Scientist: The target is a GyrI-like small molecule binding domain-containing protein from Actinoplanes.

Target sequence: MEWLVMDEPRQDDDVAAVCIGGNSEAEVFNRAAQWIAKNDGSVEIQALHWQRVSRQPYPGRPVFEMHIYFEPQ

Starting nanobody, numbered sequentially along its chain: QVQLQESGGGLVQAGGSLRLSCAASERDFGIATMGWFRQAPGREREFLAQIYWSDGGTYYAESVKDRTTISRDNAKNTVYLEMNNLNADDTGIYFCAAEALDPRDPGELETYWGQGTQVTVSS

Structure prediction before any mutation:
């Protein structure tokens, strides 16, 4: 299981986040589902944020993203 | 705020390989991606490779993908760049970059850069 977690909790309800990117909506949703399945029981999902990045900062950067906000258990 | 420290640069002979490391201080925020760029004298900074921290998905610049590998070590918060079959055109400053999420500002990514490490390929 891999996500970025604060080394020291700041408060009891601190929230972490991961970013899942891809070249299509379907790719992102499939990968997000796999991430959630791998972390079932280890995280409490608080929010999902979907976006299409309007400016590609360099050629080849995936523009579809889902950000998953969660509390580590 | 991410602090990034590159290492592994130096002088390399043509036909050889390089392996660069970049350690991230993740204690302060959430990393979305890490990646490598380079800049040759008189040229613009060039994207090389990127890895998503969530699941290890990788993306490469077409010009180098056949001889380049980006990887990570979860235990060390470290991303690596390996590039083989070097030539003089690979000389330049190699930069580590990270895109980070702040859960308090949803949807926003901020980019952080390392100081860079010089790679010089002798002919």
């Amino acid at each position: 299981m891999e996500w970025l977690v604060m080394d020291e909790p700041r408060q009891d309800d601190d929230v972490a986040a991961v970013c899942i990117g891809g070249n299509s909506e379907a790719e992102v949703f499939n990968r997000a589902a796999q991430w959630i399945a791998k972390n079932d029981g280890s995280v409490e999902i608080q929010a999902l944020h979907w976006q299409r990045v309007s400016r590609q900062p360099y050629p080849g950067r995936p523009v579809f993203e889902m950000h998953i906000y969660f509390e580590p258990q | 705020q991410v602090q990034l420290q590159e290492s592994g640069g130096g002088l390399v002979q043509a036909g050889g390989s390089l392996r660069l490391s970049c350690a991230a201080s993740e204690r302060d925020f959430g990393i979305a991606t890490m990646g490598w760029f380079r800049q040759a004298p008189g040229r613009e900074r060039e994207f090389l490779a990127q890895i998503y921290w969530s699941d290890g998905g990788t993306y490469y610049a077409e010009s180098v993908k056949d001889r380049t590998t980006i990887s990570r070590d979860n235990a060390k918060n470290t991303v690596y760049l390996e590039m083989n079959n070097l030539n003089a055109d690979d000389t330049g400053i190699y930069f580590c970059a990270a895109e980070a999420l702040d859960p308090r500002d949803p949807g926003e990514l901020e980019t952080y850069w390392g100081q860079g490490t010089q790679v010089t390929v002798s002919s």

All structures and binding effects here are computed, not measured.

What happens with the binder replacements Phe29→Trp in CDR1 and Trp53→Phe in CDR2?

Colleague: Neither original residue has a lasting contact with the target, and predicted binding is essentially unchanged. The new rings make no steady contact either, which probably explains the tolerance. The starting nanobody remains the reference.

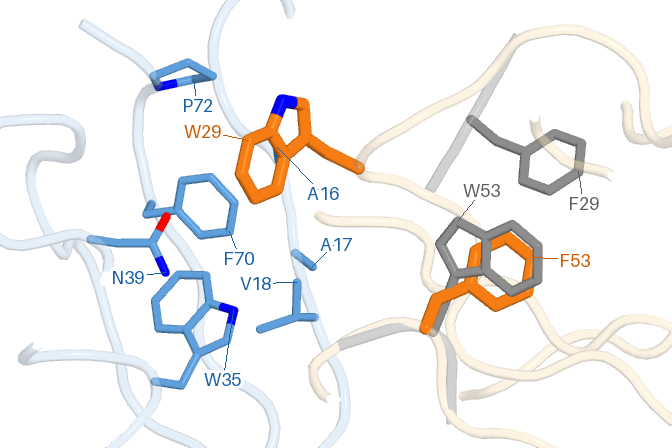
Phe29→Trp and Trp53→Phe near target Ala16, Val18 and Trp35, with the old binder overlaid on the new pose, old side chains gray, new ones orange and target residues blue. Dashes in these pictures mark polar contacts in a single prediction; the text follows the consensus of the predictions, so the two can differ.

Scientist: What about Pro106→Ile and Leu109→Lys in CDR3?

Colleague: Pro106 rests against target Tyr69, while Leu109 only grazes target Arg61 and Glu65. The pair is computed to be favorable and becomes the reference. Ile106 reaches both His49 and Tyr69 on the target's strands, and Lys109 forms a salt bridge with Glu65, despite lying near positive Arg61. Either the broader packing or the charge pairing could be responsible.

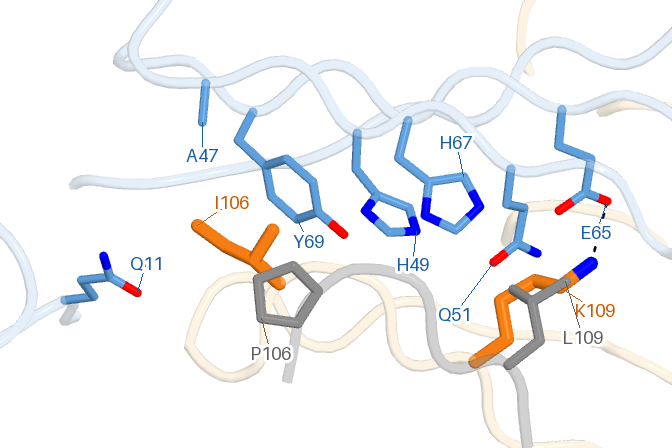
Pro106→Ile and Leu109→Lys with target His49, Glu65 and Tyr69.

Scientist: And Asp28→Thr in CDR1 with Pro103→Leu in CDR3?

Colleague: Asp28 has no regular partner, and Pro103 lies against target Val15 and Ala16. Predicted binding is about the same, so the reference stays. Thr28 remains unengaged, while Leu103 meets target Ala16 and Ala17, apparently trading one small nonpolar contact for another.

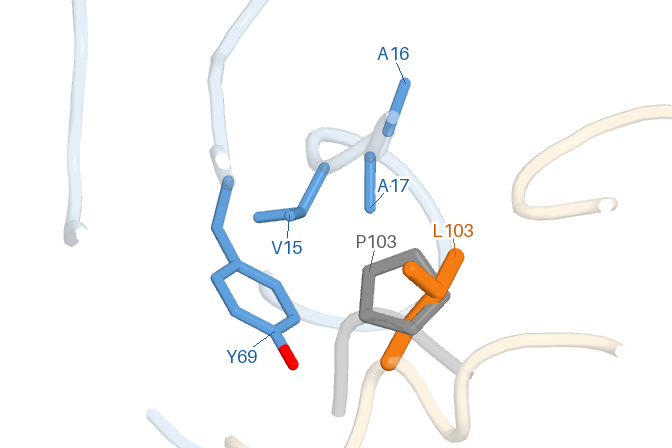
Pro103→Leu beside target Val15, Ala16 and Ala17.

Scientist: How does the binder respond to Gly57→Arg in CDR2 plus Ile106→Leu?

Colleague: Gly57 makes no consistent contact, and Ile106 touches target His49 and Tyr69. The predicted effect is neutral, and neither is kept. In a shifted pose, Leu106 contacts target Ala47 and Tyr69. Arg57 pairs with target Glu27 but also lies against target Arg31, so attraction and repulsion may cancel.

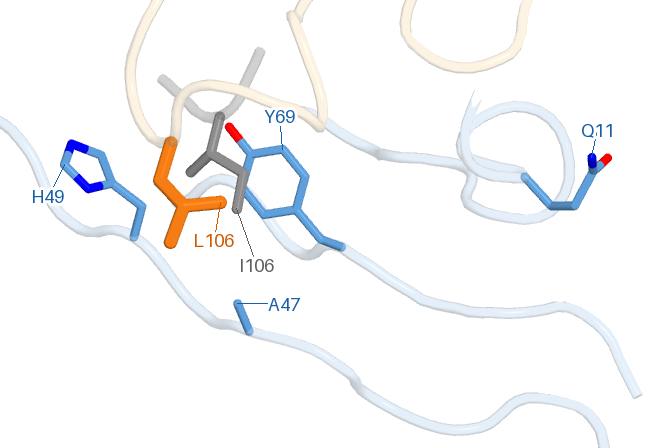
Ile106→Leu among target Ala47, His49 and Tyr69.

Scientist: Suppose CDR3 takes Pro103→Leu together with Gly107→Leu.

Colleague: Pro103 covers target Val15 and Ala16, and the Gly107 backbone hydrogen-bonds to target Tyr69. The modelled interface deteriorates sharply. The pose moves, Leu103 has no steady partner, and Leu107 loses the bond, merely brushing target Gln51. Since Leu103 is tolerated in an earlier design, bulk at position 107 is the likelier cause.

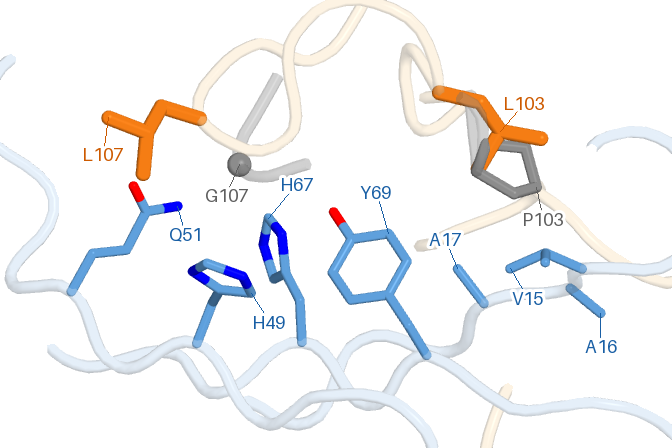
Pro103→Leu and Gly107→Leu with target Val15, Ala16, Gln51 and Tyr69.

Scientist: What do Ser54→Tyr in CDR2 and Lys109→Gln in CDR3 do?

Colleague: Ser54 hydrogen-bonds to the backbone of target Cys19, and Lys109 pairs with target Glu65. This design is a poorer predicted binder than the reference. Tyr54 leans on target Val18 without the hydrogen bond, and Gln109 only skims target Gln51, Glu65 and His67. Two polar interactions vanish together, and either loss may matter.

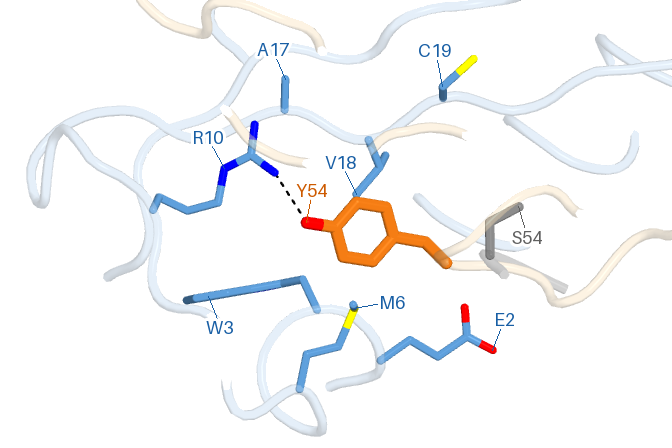
Ser54→Tyr near target Ala17, Val18 and Cys19.

Scientist: How about Tyr59→Pro in CDR2 and Gly107→Ser in CDR3?

Colleague: Tyr59 hydrogen-bonds to the target's Arg31 and Gly21 backbone and touches its Pro62, while Gly107 bonds to target Tyr69. Predicted binding is reduced, so the reference holds. Pro59 retains only Pro62, and Ser107 has no stable contact, although the binder's Ile106 backbone now bonds to Tyr69. The cost could come from the lost tyrosine bonds or from a loop that needs glycine's flexibility.

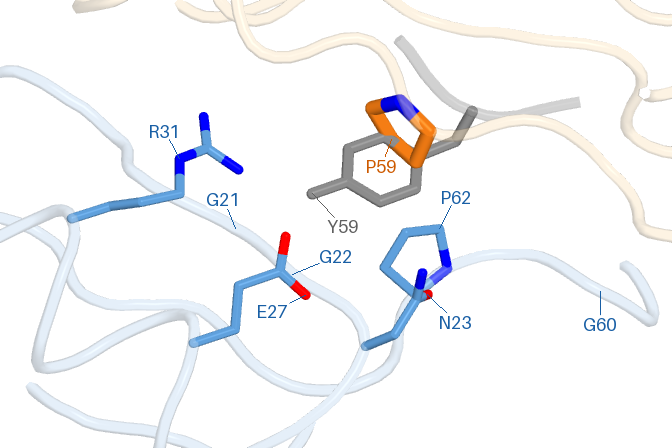
Tyr59→Pro with target Gly21, Arg31 and Pro62.

Scientist: What follows from the binder replacements Phe29→Ser and Lys109→Glu?

Colleague: Phe29 has no steady partner, while Lys109 bridges to target Glu65 and sits near target Arg61. The predicted effect is positive, and both enter the reference. Glu109 hydrogen-bonds to target Gln51, and binder Glu99 gains a salt bridge with target Arg55. These gains may outweigh placing Glu109 near negative Glu65, though a contribution from Ser29 cannot be excluded.

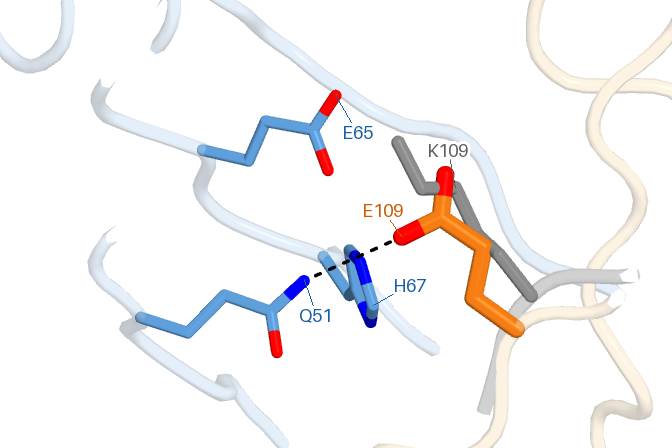
Lys109→Glu beside target Gln51, Glu65 and His67.

Scientist: And if the binder carries Ser54→Phe and Glu99→Gly?

Colleague: Ser54 touches target Val18 and bonds to the Cys19 backbone. Glu99, in CDR3, forms salt bridges with target Arg55 and Arg61. The combination is computed to be strongly unfavorable. The pose changes, with Phe54 against target Val18, Ile20 and Trp35, and Gly99 out of contact. The added hydrophobic packing seems unable to repay the lost hydrogen bond and salt bridges.

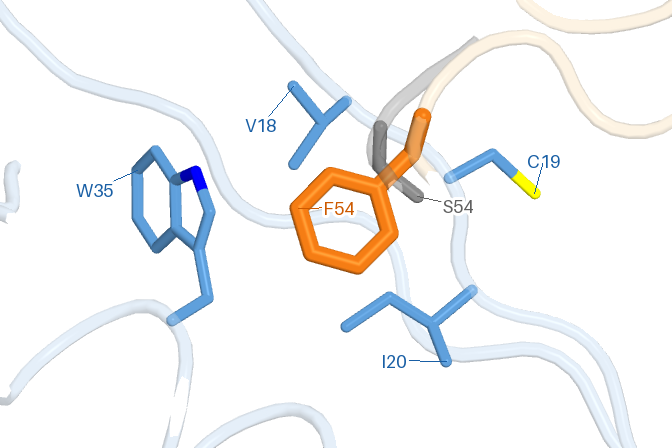
Ser54→Phe among target Val18, Cys19, Ile20 and Trp35.

Scientist: What is the prediction for Tyr52→Ser in CDR2 with Gly107→Asn in CDR3?

Colleague: Tyr52 spans target Cys19, Ile20, Gly21 and Pro62 and hydrogen-bonds to target Glu65. Gly107 holds its backbone bond to target Tyr69. Predicted binding is greatly reduced. No reliable pose emerges, so new contacts cannot be described. Removing a broad aromatic surface and constraining the glycine position are both plausible causes.

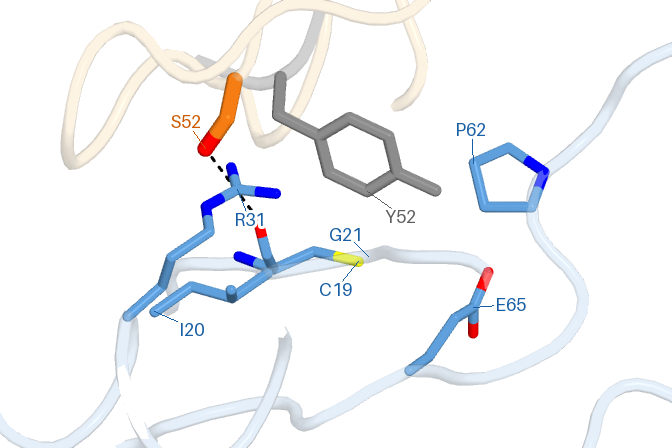
Tyr52→Ser with target Cys19, Ile20, Gly21 and Pro62.

Scientist: How do Ser54→Val and Leu101→Ala fare in the binder?

Colleague: Ser54 engages target Val18 and Cys19, while Leu101 in CDR3 lies across target Ala17, Val18 and His67. The result is a much poorer predicted binder. Val54 reaches target Val18, Ile20 and Trp35 but lacks a hydroxyl for the Cys19 bond, and Ala101 scarcely reaches Ala17 and His67. Both changes probably loosen the fit against the target's strands.

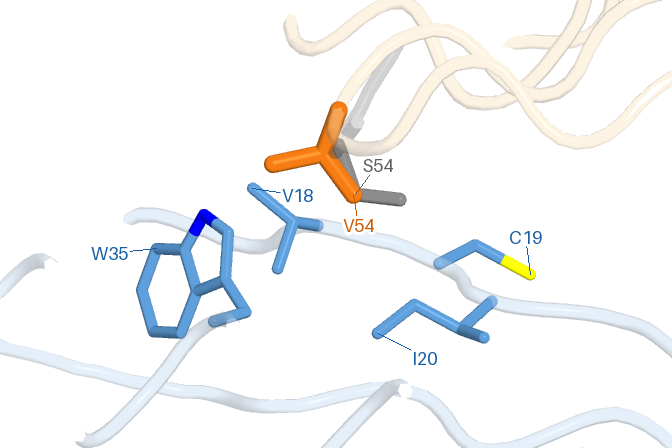
Ser54→Val near target Val18, Ile20 and Trp35.

Scientist: What about Ser54→His and Tyr59→Thr, both in CDR2?

Colleague: Ser54 bonds to target Cys19. Tyr59 bonds to target Gly21, Glu27 and Arg31 and rests on Arg31 and Pro62. The predicted effect is strongly negative. The binder repositions, with His54 against target Pro9 and Val18 and Thr59 touching only Pro62. The missing hydrogen bonds may explain it, but the two positions' shares are unresolved.

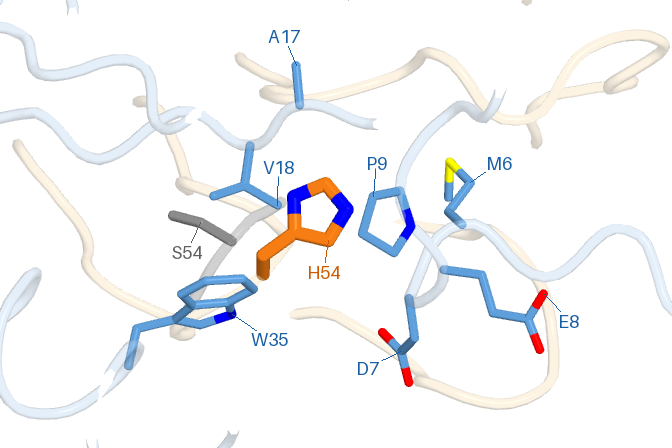
Ser54→His beside target Pro9, Val18 and Trp35.

Scientist: And Gly57→Ala with Tyr59→Pro in the same loop?

Colleague: Gly57 grazes target Arg31, while Tyr59 has its bonds to target Gly21, Glu27 and Arg31 and its contact with Pro62. The modelled interface improves, making this the reference. Ala57 still only grazes Arg31, Pro59 keeps just Pro62, and binder framework Arg45 gains contact with target Tyr58. These contacts do not readily explain the gain. Pro59 also appears in the poorer design with Ser107, so its surroundings or accompanying replacement seem to matter.

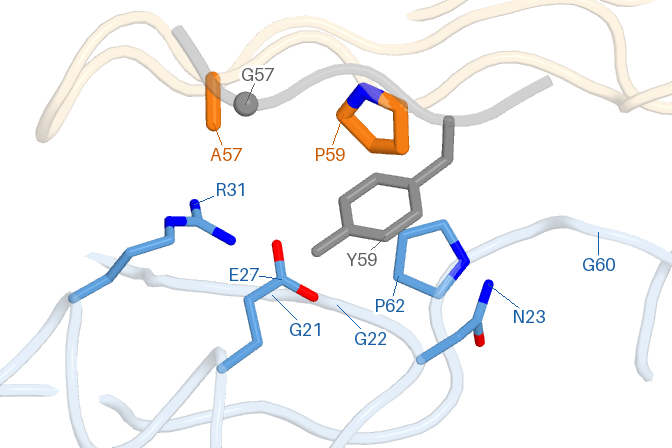
Gly57→Ala and Tyr59→Pro with target Glu27, Arg31 and Pro62.

Scientist: What if CDR2 takes Tyr52→Leu and Ser54→Leu?

Colleague: Tyr52 covers target Cys19 through Gly21 and Pro62, and Ser54 meets target Val18 and Cys19. Predicted binding is reduced by a wide margin. In an altered pose, Leu52 retains only Pro62, while Leu54 contacts target Ile20 and Trp35. Hydrophobicity alone apparently cannot substitute for a flat ring and a small hydrogen-bonding side chain.

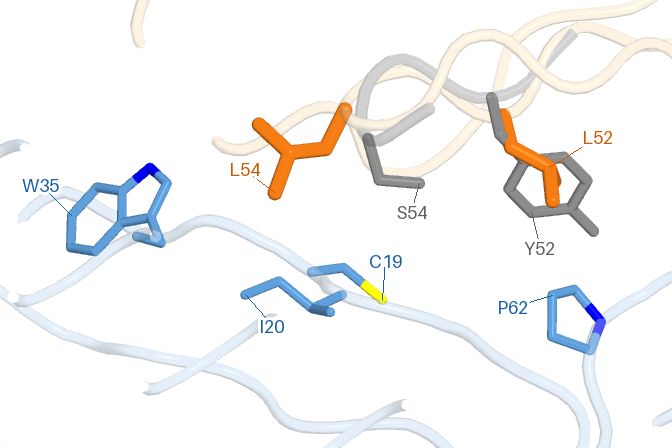
Tyr52→Leu and Ser54→Leu near target Cys19, Ile20, Trp35 and Pro62, with the old binder overlaid on the new pose.

Scientist: How does a binder with Ser54→Asp and Glu109→Lys compare?

Colleague: Ser54 bonds to the target's Cys19 backbone, and Glu109 to its Gln51. The modelled interface deteriorates markedly. The pose shifts and Asp54 keeps only target Val18. Lys109 regains the bridge to target Glu65, but binder Glu99 loses target Arg55. Lysine is compatible with an earlier reference, so Asp54 is a reasonable suspect, although reversing the charge at 109 may add to the cost.

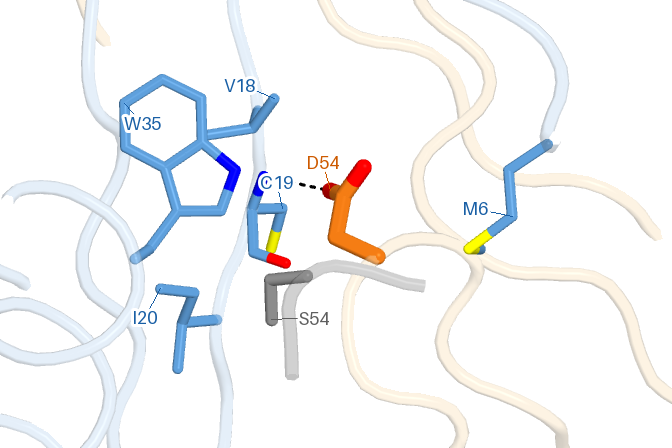
Ser54→Asp with target Val18, Cys19 and Ile20.

Scientist: What comes of Asp28→Asn in CDR1 and Asp55→Thr in CDR2?

Colleague: Asp28 has no persistent contact, whereas Asp55 forms a salt bridge with Arg31 on a target helix. This design is computed to be highly unfavorable. Asn28 stays unengaged, Thr55 touches target Ile20, and binder Glu99 again loses target Arg55. Removing the negative partner of Arg31 is the likeliest explanation.

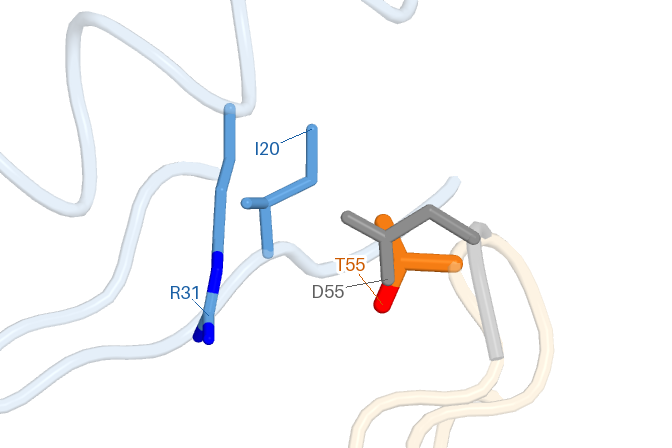
Asp55→Thr beside target Ile20 and Arg31.

Scientist: And Ser54→Asp paired with Asp102→Asn in CDR3?

Colleague: Binder Ser54 contacts target Val18 and Cys19, while Asp102 only brushes target Tyr69. This is a far poorer predicted binder. Asn102 brushes Tyr69 just as lightly, Asp54 keeps Val18 without the Cys19 bond, and binder Glu99 loses its bridge to target Arg55. Both Asp54 designs share these losses, which points toward position 54 without isolating it.

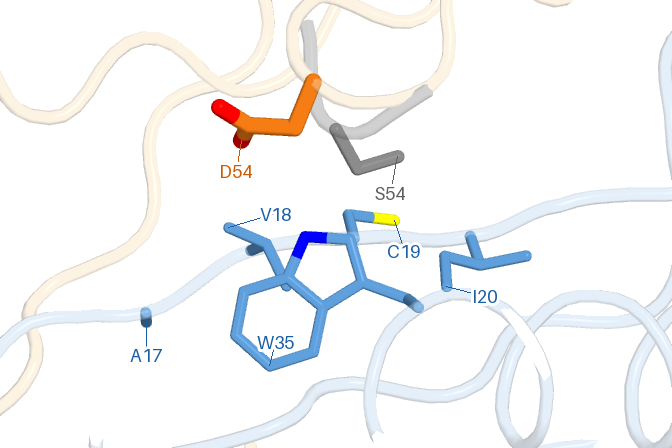
Ser54→Asp among target Ala17, Val18, Cys19 and Trp35.

Scientist: What do the binder replacements Asp55→Gln and Pro103→Gln give?

Colleague: Asp55 pairs with target Arg31, and Pro103 sits on target Val15 and Ala16. The predicted effect is large and negative, leaving the reference in place. Gln103 preserves both contacts. Gln55 touches target Ile20 and Arg31 and bonds to the Gly21 backbone, but the salt bridge is gone, as is binder Ser54's bond to target Cys19. Neutral contacts seem a poor substitute for that charge pair, though Gln103 may contribute.

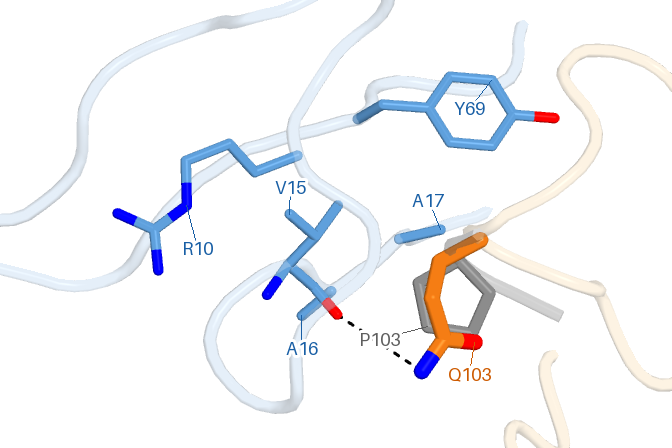
Pro103→Gln near target Val15, Ala16 and Ala17.

Scientist: Which design is best overall?

Colleague: The reference carrying Phe29→Ser, Gly57→Ala, Tyr59→Pro, Pro106→Ile and Leu109→Glu is a far better predicted binder than the starting nanobody, and its interface is modelled with confidence.

Final sequence: QVQLQESGGGLVQAGGSLRLSCAASERDSGIATMGWFRQAPGREREFLAQIYWSDGATPYAESVKDRTTISRDNAKNTVYLEMNNLNADDTGIYFCAAEALDPRDIGEEETYWGQGTQVTVSS

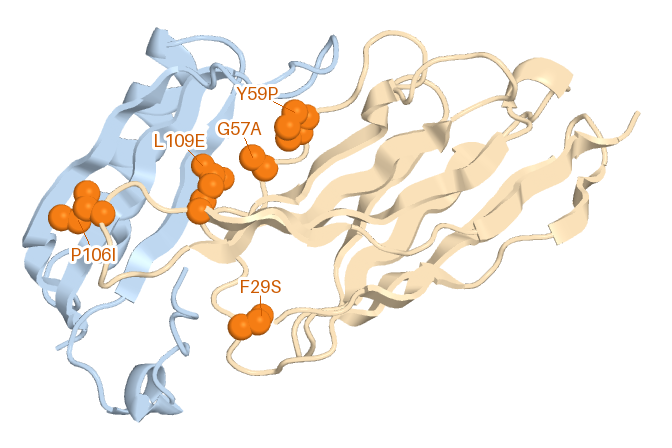
The whole final complex, with the target pale blue, the binder pale orange and side chains that differ from the start as orange spheres.

Scientist: What does this target want from a binder?

Colleague: The replacements come in pairs, so preferences at single positions are inferences. In CDR2, the predictions favor aromatic Tyr52 over target Cys19 through Gly21 and Pro62, small Ser54 bonding to the Cys19 backbone, and acidic Asp55 facing target Arg31. Binder Ala57 and Pro59 are favored together, for unclear reasons.

In CDR3, they favor acidic Glu99 for target Arg55 and Arg61, and nonpolar Leu101 and Ile106 against the target's strands. Leucine appears tolerable at binder positions 103 and 106. Glycine suits 107, where its backbone bonds to target Tyr69, and Glu109 offers a bond to target Gln51. Binder framework residues Phe37, Arg45, Phe47 and Trp113, with Gln50 of CDR2, meet the target loop from Tyr58 to Arg61, though no replacement tests them.

The predictions argue against enlarging or charging binder Ser54, adding a side chain at Gly107, shrinking Tyr52 or Leu101, and removing the charge of Asp55 or Glu99. Extra hydrophobic contact with target Ile20 and Trp35 does not rescue predicted binding in any design that gives up the Cys19 hydrogen bond.